Student: The target is a DUF4810 domain-containing protein from uncultured Duncaniella sp.: MKHLTTKIVAVSCLVFLTASCMPTTKTLYSWGDYEKASYEYTKDPSDKNTQKLHKCFDQMESKQKGTRKTVPPGICAEKAYLLVKQGKTDEALAMLDKEIKLYPESKPFIEKIKKQITQ

The starting design is a 79-residue minibinder: MRDILRKLRRRDSYPSAELYSKIVLVLLAVRFGVVDPEVIDQIEEAADEIERVYPDNEDLRELARELREFAEELRRELA

Folding the sequences together gives this model.
Amino acid sequence: MKHLTTKIVAVSCLVFLTASCMPTTKTLYSWGDYEKASYEYTKDPSDKNTQKLHKCFDQMESKQKGTRKTVPPGICAEKAYLLVKQGKTDEALAMLDKEIKLYPESKPFIEKIKKQITQ
Amino acid sequence: MRDILRKLRRRDSYPSAELYSKIVLVLLAVRFGVVDPEVIDQIEEAADEIERVYPDNEDLRELARELREFAEELRRELA
Repeated sequence: MKHLTTKIVAVSCLVFLTASCMPTTKTLYSWGDYEKASYEYTKDPSDKNTQKLHKCFDQMESKQKGTRKTVPPGICAEKAYLLVKQGKTDEALAMLDKEIKLYPESKPFIEKIKKQITQ
Repeated sequence: MRDILRKLRRRDSYPSAELYSKIVLVLLAVRFGVVDPEVIDQIEEAADEIERVYPDNEDLRELARELREFAEELRRELA
């Protein structure tokens, strides 16, 4: 459909032609270097790449620049995953609780995750 | 399933924030090893909701198709 091709390119032009699906000049969330850091960690989970990914999560938590002014949904849970892999279960549980606080709709899934990592 | 979550964050279009959050969290539950019929049903329900709410968004319809393919894969593994 025209949104597949035109939303990549014609942000401003589509406003005057259709019921607008104009991308804002500012996204809901700022991701920083998340895609690169996550990809590098997936390819090579070295200590270096683990720390780069942690720094990326920390920046999304503390310096969020998106219009919602909060960490994107799922990022606290992803940080918890990384913490579990590092053997830091108590810190992972705290991050999972933060995910529920920020996104209450996550609670059913997070409670299942908490059961999984404490068994 | 390693790439659906990362691809979701790179898409040109997103569903509503609540639906997006739900999709992310159900996929993360699977990454943690939480795979049961309820989780699989939630993946399919999310795909159905995308198509219902965004029927003309080809990017989101592709996401829905990917979610259904993943749910199908999980059902085969669970059986």

How does it sit?

Tutor: Every structure and effect on binding here is computed rather than measured. The binder's second helix lays Leu25, Val26, Ala29 and Phe32 along a hydrophobic target surface that includes Tyr81, Phe109 and Ile113. Around it, binder arginines pair with target Glu35 and Glu78, and binder Asp36 and Glu38 with target Lys112.

Student: In the first round, what's Leu25Lys/Glu58Tyr in the binder likely to do to binding?

Tutor: Likely diminish it. Leu25 lies against target Glu99, Ser106, Phe109 and Ile110, while Glu58, in helix 4, makes no lasting contact. Burying lysine could be costly, but the variant has no reliable placement to inspect.

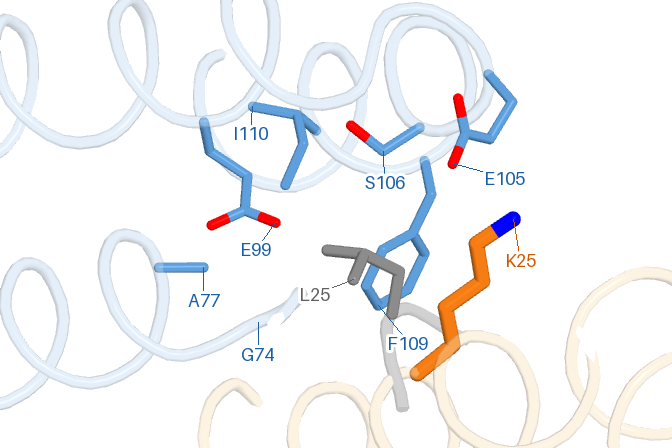
Leu25Lys near target Phe109 and Ile110, with the old side chain gray, the new one orange and target residues blue. Throughout, dashed lines are the polar contacts of just the one model drawn; only those that persist from model to model count as bonds in the text.

Student: Does Arg31Lys/Asp36Asn weaken binding?

Tutor: Yes, it is predicted to. Arg31 in helix 2 and Asp36 in the following loop form salt bridges to target Glu78 and Lys112, respectively. Losing either could matter, though how this variant docks is uncertain.

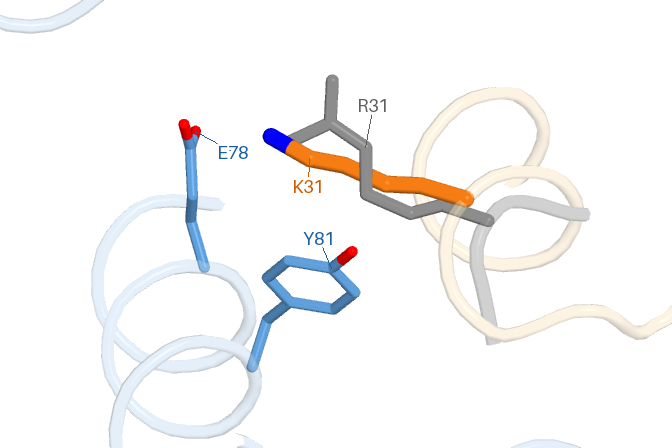
Arg31Lys beside target Glu78 and Tyr81.

Student: Is Ala17Val tolerated without loss of affinity?

Tutor: Yes, and predicted affinity even improves. In helix 2, alanine only grazes target Arg68, whereas valine rests against both Arg68 and Tyr103, apparently filling spare room. This becomes the running best.

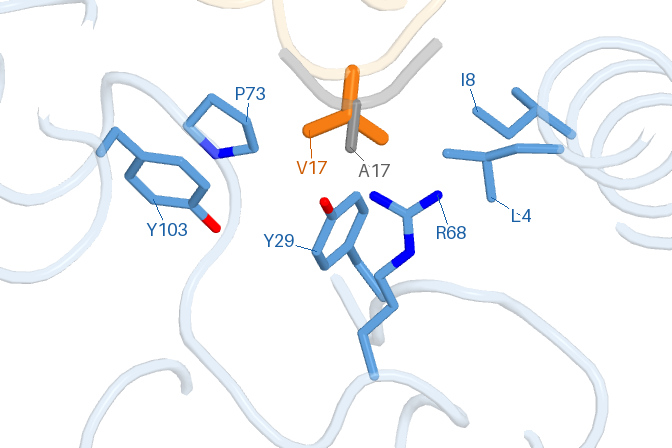
Ala17Val beside target Arg68 and Tyr103.

Student: What's Arg2Asp/Leu25Ala likely to do on top of that?

Tutor: Likely enhance binding, so both join the running best. In helix 1, Asp2 gains a hydrogen bond to target Thr42 that arginine lacks. Ala25 keeps target Ser106 and Phe109 but gives up Glu99 and Ile110. A smaller residue may seat the helix more comfortably, although either substitution could be responsible.

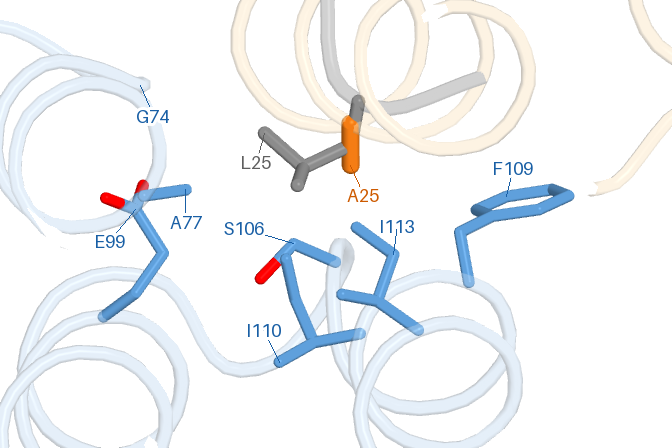
Leu25Ala near target Ser106 and Phe109.

Student: Does Leu5Ala/Phe32Asn weaken binding?

Tutor: Yes, greatly, in the prediction. Position 5 in helix 1 has no stable contact either way. Phe32 nestles among target Ala80, Tyr81, Ile113 and Ile117; asparagine retains only Tyr81 and Ile113, and the binder shifts. A small polar amide probably covers this greasy patch poorly.

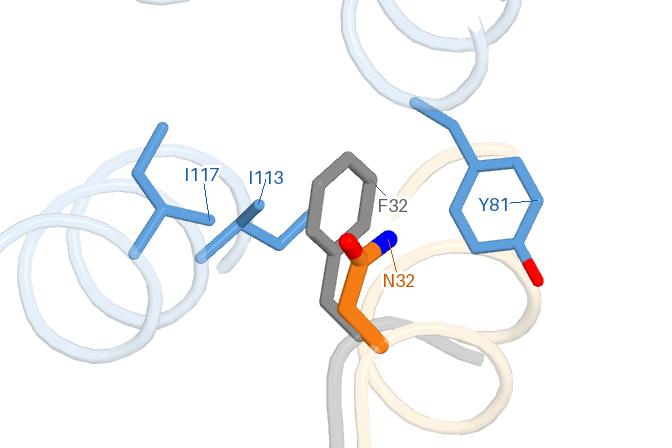
Phe32Asn near target Tyr81 and Ile113, with the old binder laid onto the new pose.

Student: Is Tyr20Glu/Ala25Leu tolerated without loss of affinity?

Tutor: No, modelled affinity falls. Glu20, in helix 2, keeps tyrosine's contacts with target Tyr29 and Pro73, adding a hydrogen bond to Tyr29 and a salt bridge to Arg68. Leu25 regains its former contacts. Those gains don't explain the result; bulk at 25 or the loss of Asp2's hydrogen bond might.

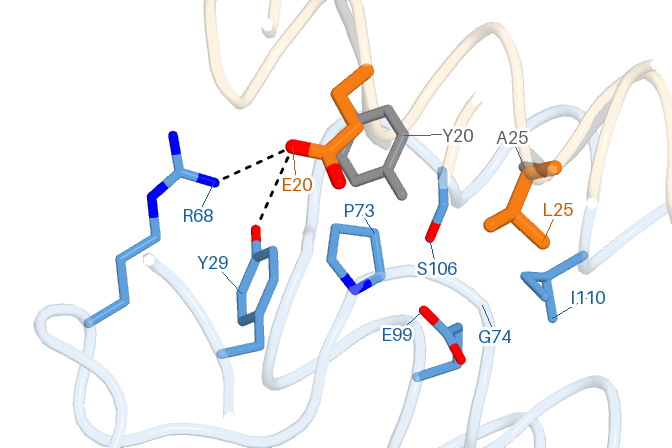
Tyr20Glu/Ala25Leu with target Tyr29, Arg68 and Ile110.

Student: What's Tyr14Phe/Tyr20Gln likely to do?

Tutor: Likely diminish binding. Loop residue 14 lets go of target Leu28, and Gln20 leaves target Tyr29 and only skims Pro73. Both changes thin the packing, so either may contribute.

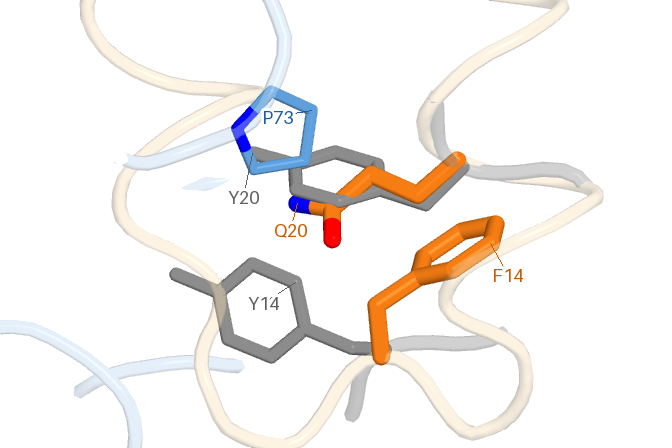
Tyr14Phe/Tyr20Gln with target Pro73, the old binder laid onto the new pose.

Student: Does Tyr20Phe/Arg31Lys weaken binding?

Tutor: No, predicted binding looks unaffected, and the running best stays. Phe20 still meets target Tyr29 and Pro73, suggesting that the ring matters more than the hydroxyl. Lys31 stays against target Tyr81 without the salt bridge to Glu78.

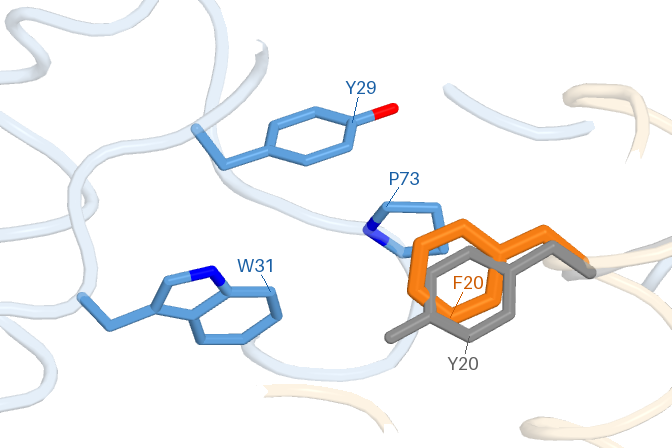
Tyr20Phe beside target Tyr29 and Pro73.

Student: Is Val17Ile/Ser21Leu tolerated?

Tutor: No, much of the predicted affinity is lost. Ile17 merely brushes target Tyr29 and Arg68, losing valine's fit against Tyr103. One helical turn along, Leu21 adds target Glu105 to serine's contacts with Pro73 and Tyr103. The combined bulk may wedge this end of the helix away.

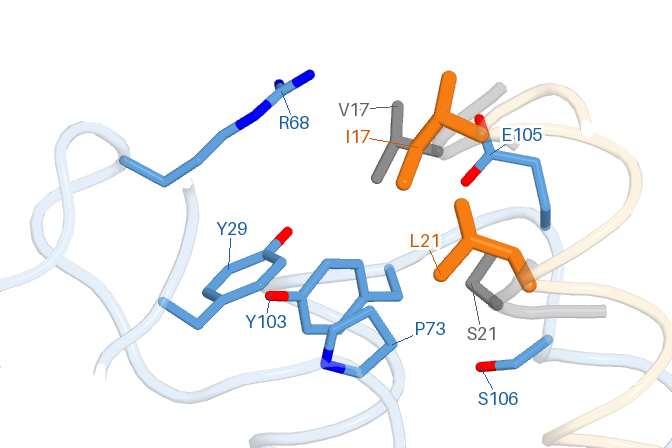
Val17Ile/Ser21Leu near target Arg68, Pro73 and Tyr103.

Student: What's Val17Met alone likely to do?

Tutor: Likely reduce binding. Methionine reaches target Tyr29, Arg68 and Pro73 but misses Tyr103. Alanine and isoleucine miss it too, so that contact may be what sets valine apart.

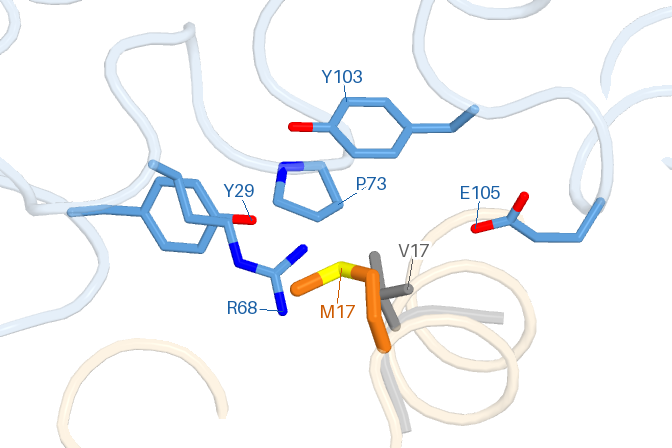
Val17Met among target Tyr29, Arg68, Pro73 and Tyr103.

Student: Does Arg9Gln/Phe32Lys weaken binding?

Tutor: Yes, a large drop is predicted. Gln9, in helix 1, stays against target Trp31 and Tyr34 but loses the salt bridge to Glu78. Lys32 keeps target Tyr81 and gains a backbone hydrogen bond with Gln116, yet abandons Ala80, Ile113 and Ile117. Lost hydrophobic cover is again a plausible cause.

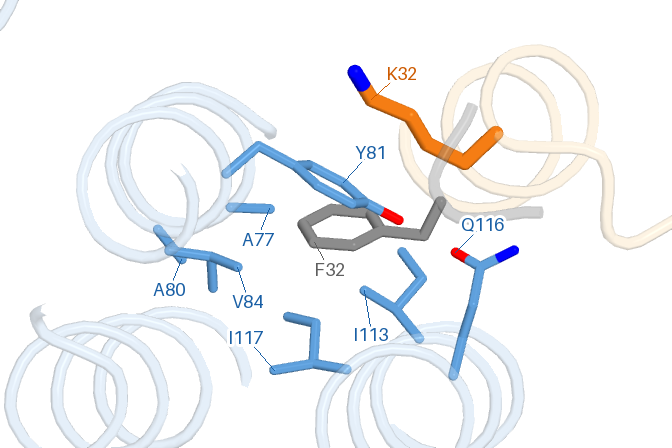
Phe32Lys near target Tyr81, Ile113 and Gln116.

Student: Is Ala25Glu/Val26Leu tolerated without loss of affinity?

Tutor: No, computed affinity falls steeply. Leu26 touches target Phe109 as valine does, but Glu25 brings its negative charge close to target Glu99. Repulsion and crowding may both contribute, and binder Val17 also slips off target Arg68.

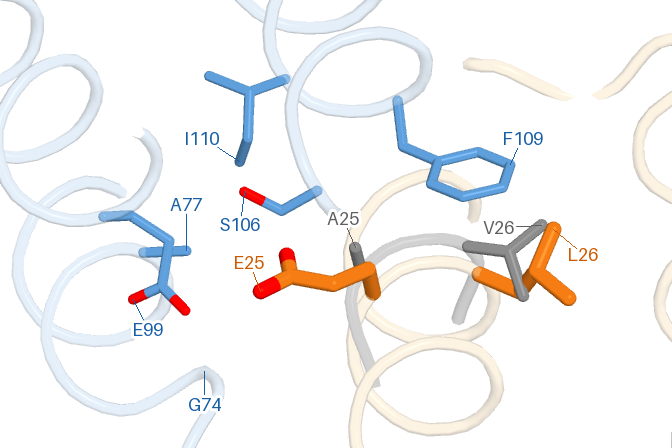
Ala25Glu/Val26Leu near target Glu99 and Phe109.

Student: What's Ser21Gly/Val24Phe likely to do?

Tutor: Likely diminish binding sharply. Phe24, in helix 2, presses on target Pro73 and Gly74, which valine hardly reaches, while binder positions 17 and 21 both lose target Tyr103. The ring may prop the helix up, and flexible glycine may destabilize it.

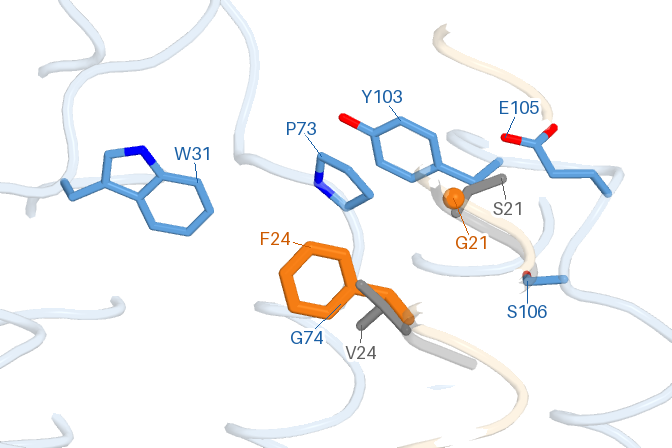
Ser21Gly/Val24Phe near target Pro73, Gly74 and Tyr103.

Student: Does Gln42Ile weaken binding?

Tutor: No, modelled binding is about the same, and it isn't kept. Both side chains lean from helix 3 onto target Phe109, so extra hydrophobicity seems to add little here.

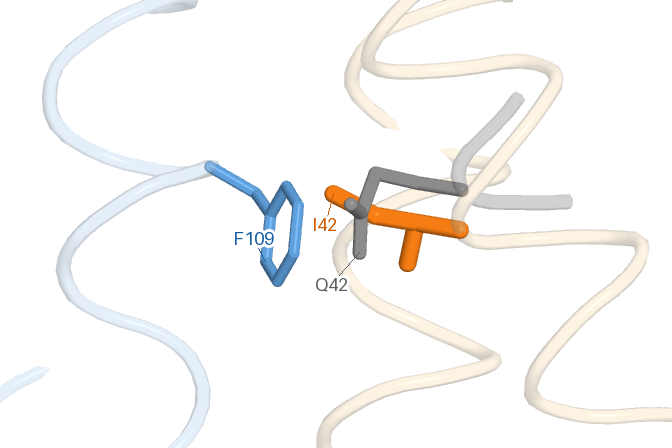
Gln42Ile beside target Phe109.

Student: Is Val24Leu/Leu28Lys tolerated?

Tutor: No, a large affinity loss is expected. Leu24 settles against target Pro73. Further along helix 2, Lys28 trades leucine's packing on target Gly74 and Glu78 for a salt bridge to Glu78, while binder Arg9 loses its own. The design may thus sacrifice packing just to swap charge partners.

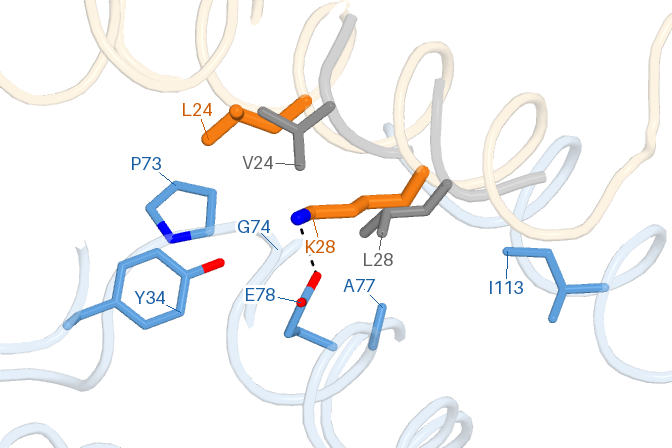
Val24Leu/Leu28Lys near target Pro73, Gly74 and Glu78.

Student: What's Ala25Ile/Val26Tyr likely to do?

Tutor: Likely diminish binding. Ile25 adds target Ile110 to alanine's contacts, Tyr26 stays on target Phe109, and binder Val39 loses target Lys112. This fits a preference for a small residue at 25, though tyrosine could share the blame.

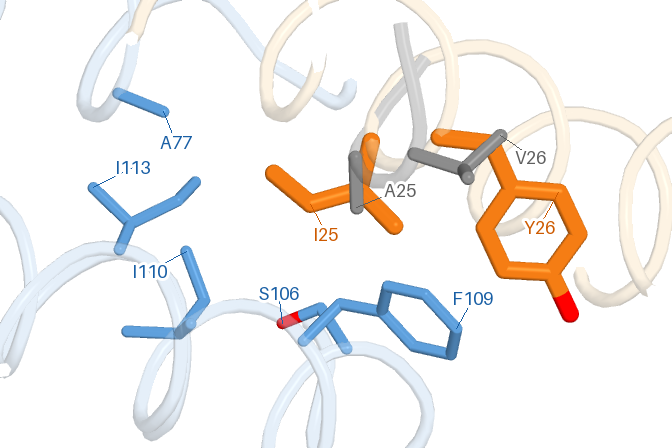
Ala25Ile/Val26Tyr near target Phe109 and Ile110.

Student: Does Arg9Met/Leu28Met weaken binding?

Tutor: No, it strengthens predicted binding and becomes the running best. Met9 keeps target Trp31 and picks up Glu35, giving up Tyr34 and the Glu78 salt bridge. Met28 moves from target Gly74 to Ala77 while keeping Glu78. Flexible, nonpolar chains may mould better to this surface, but neither substitution is tested alone.

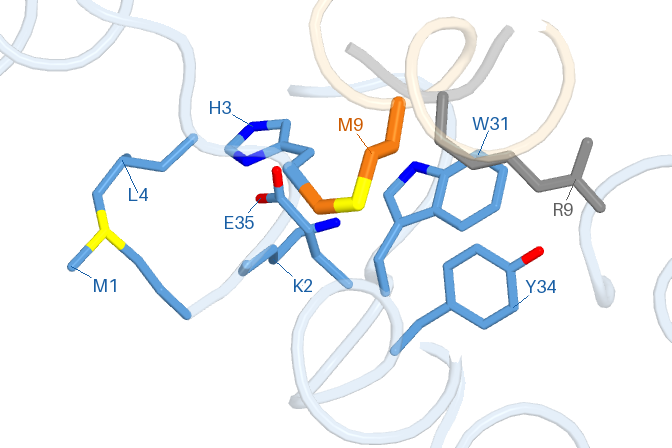
Arg9Met near target Trp31, Tyr34 and Glu35.

Student: Is Arg31Lys alone tolerated without loss of affinity?

Tutor: Yes, with predicted affinity essentially unchanged, so arginine stays. Lysine holds target Tyr81 and drops the bridge to Glu78, which appears dispensable. That points to Asp36Asn in the earlier Arg31Lys/Asp36Asn loss, although the surrounding design differs.

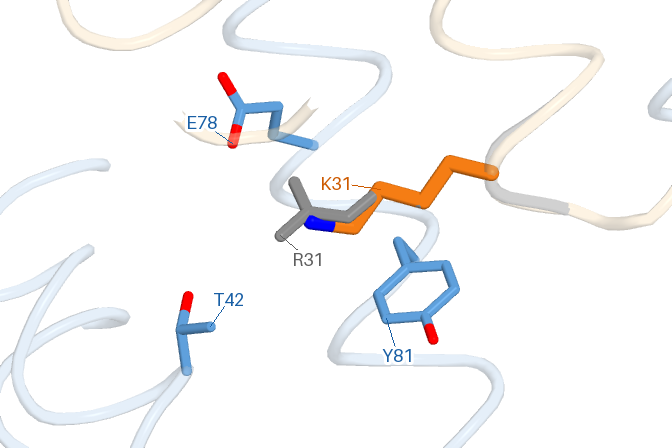
Arg31Lys near target Glu78 and Tyr81.

Student: Which design is best overall?

Tutor: The one carrying Arg2Asp/Arg9Met/Ala17Val/Leu25Ala/Leu28Met, which has a confidently modelled interface and is predicted to bind far better than the start: MDDILRKLMRRDSYPSVELYSKIVAVLMAVRFGVVDPEVIDQIEEAADEIERVYPDNEDLRELARELREFAEELRRELA

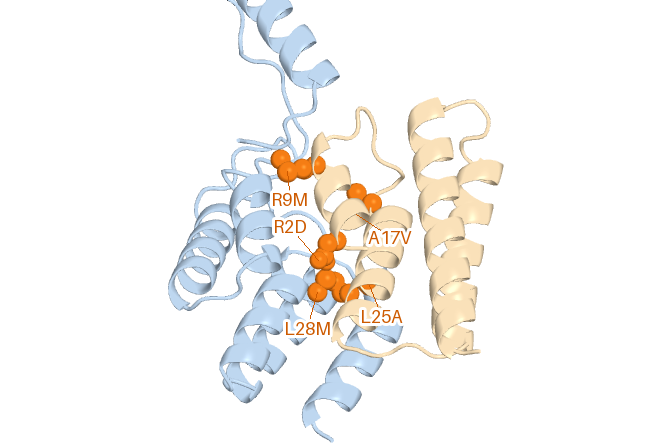
The final complex, with the target pale blue, the binder pale orange and side chains that differ from the start as orange spheres.

Student: So what does this target want from a binder?

Tutor: The predictions favor a closely fitted, mostly hydrophobic helix 2: valine at 17 against target Arg68 and Tyr103, an aromatic ring at 20 on target Tyr29 and Pro73, and phenylalanine at 32 on the patch around target Tyr81 and Ile113. Between these, they favor compact Ser21, Val24, Ala25 and Val26. Methionines at 9 and 28 do well together, and Asp36 seems worth keeping opposite target Lys112. Position 31 accepts lysine, and 42 accepts isoleucine.

They disfavor polar replacements at 32, charge at 25 or 28, and added bulk in the middle of the helix, even when it brings new contacts. Most of these preferences come from paired substitutions, so each position's share remains an inference.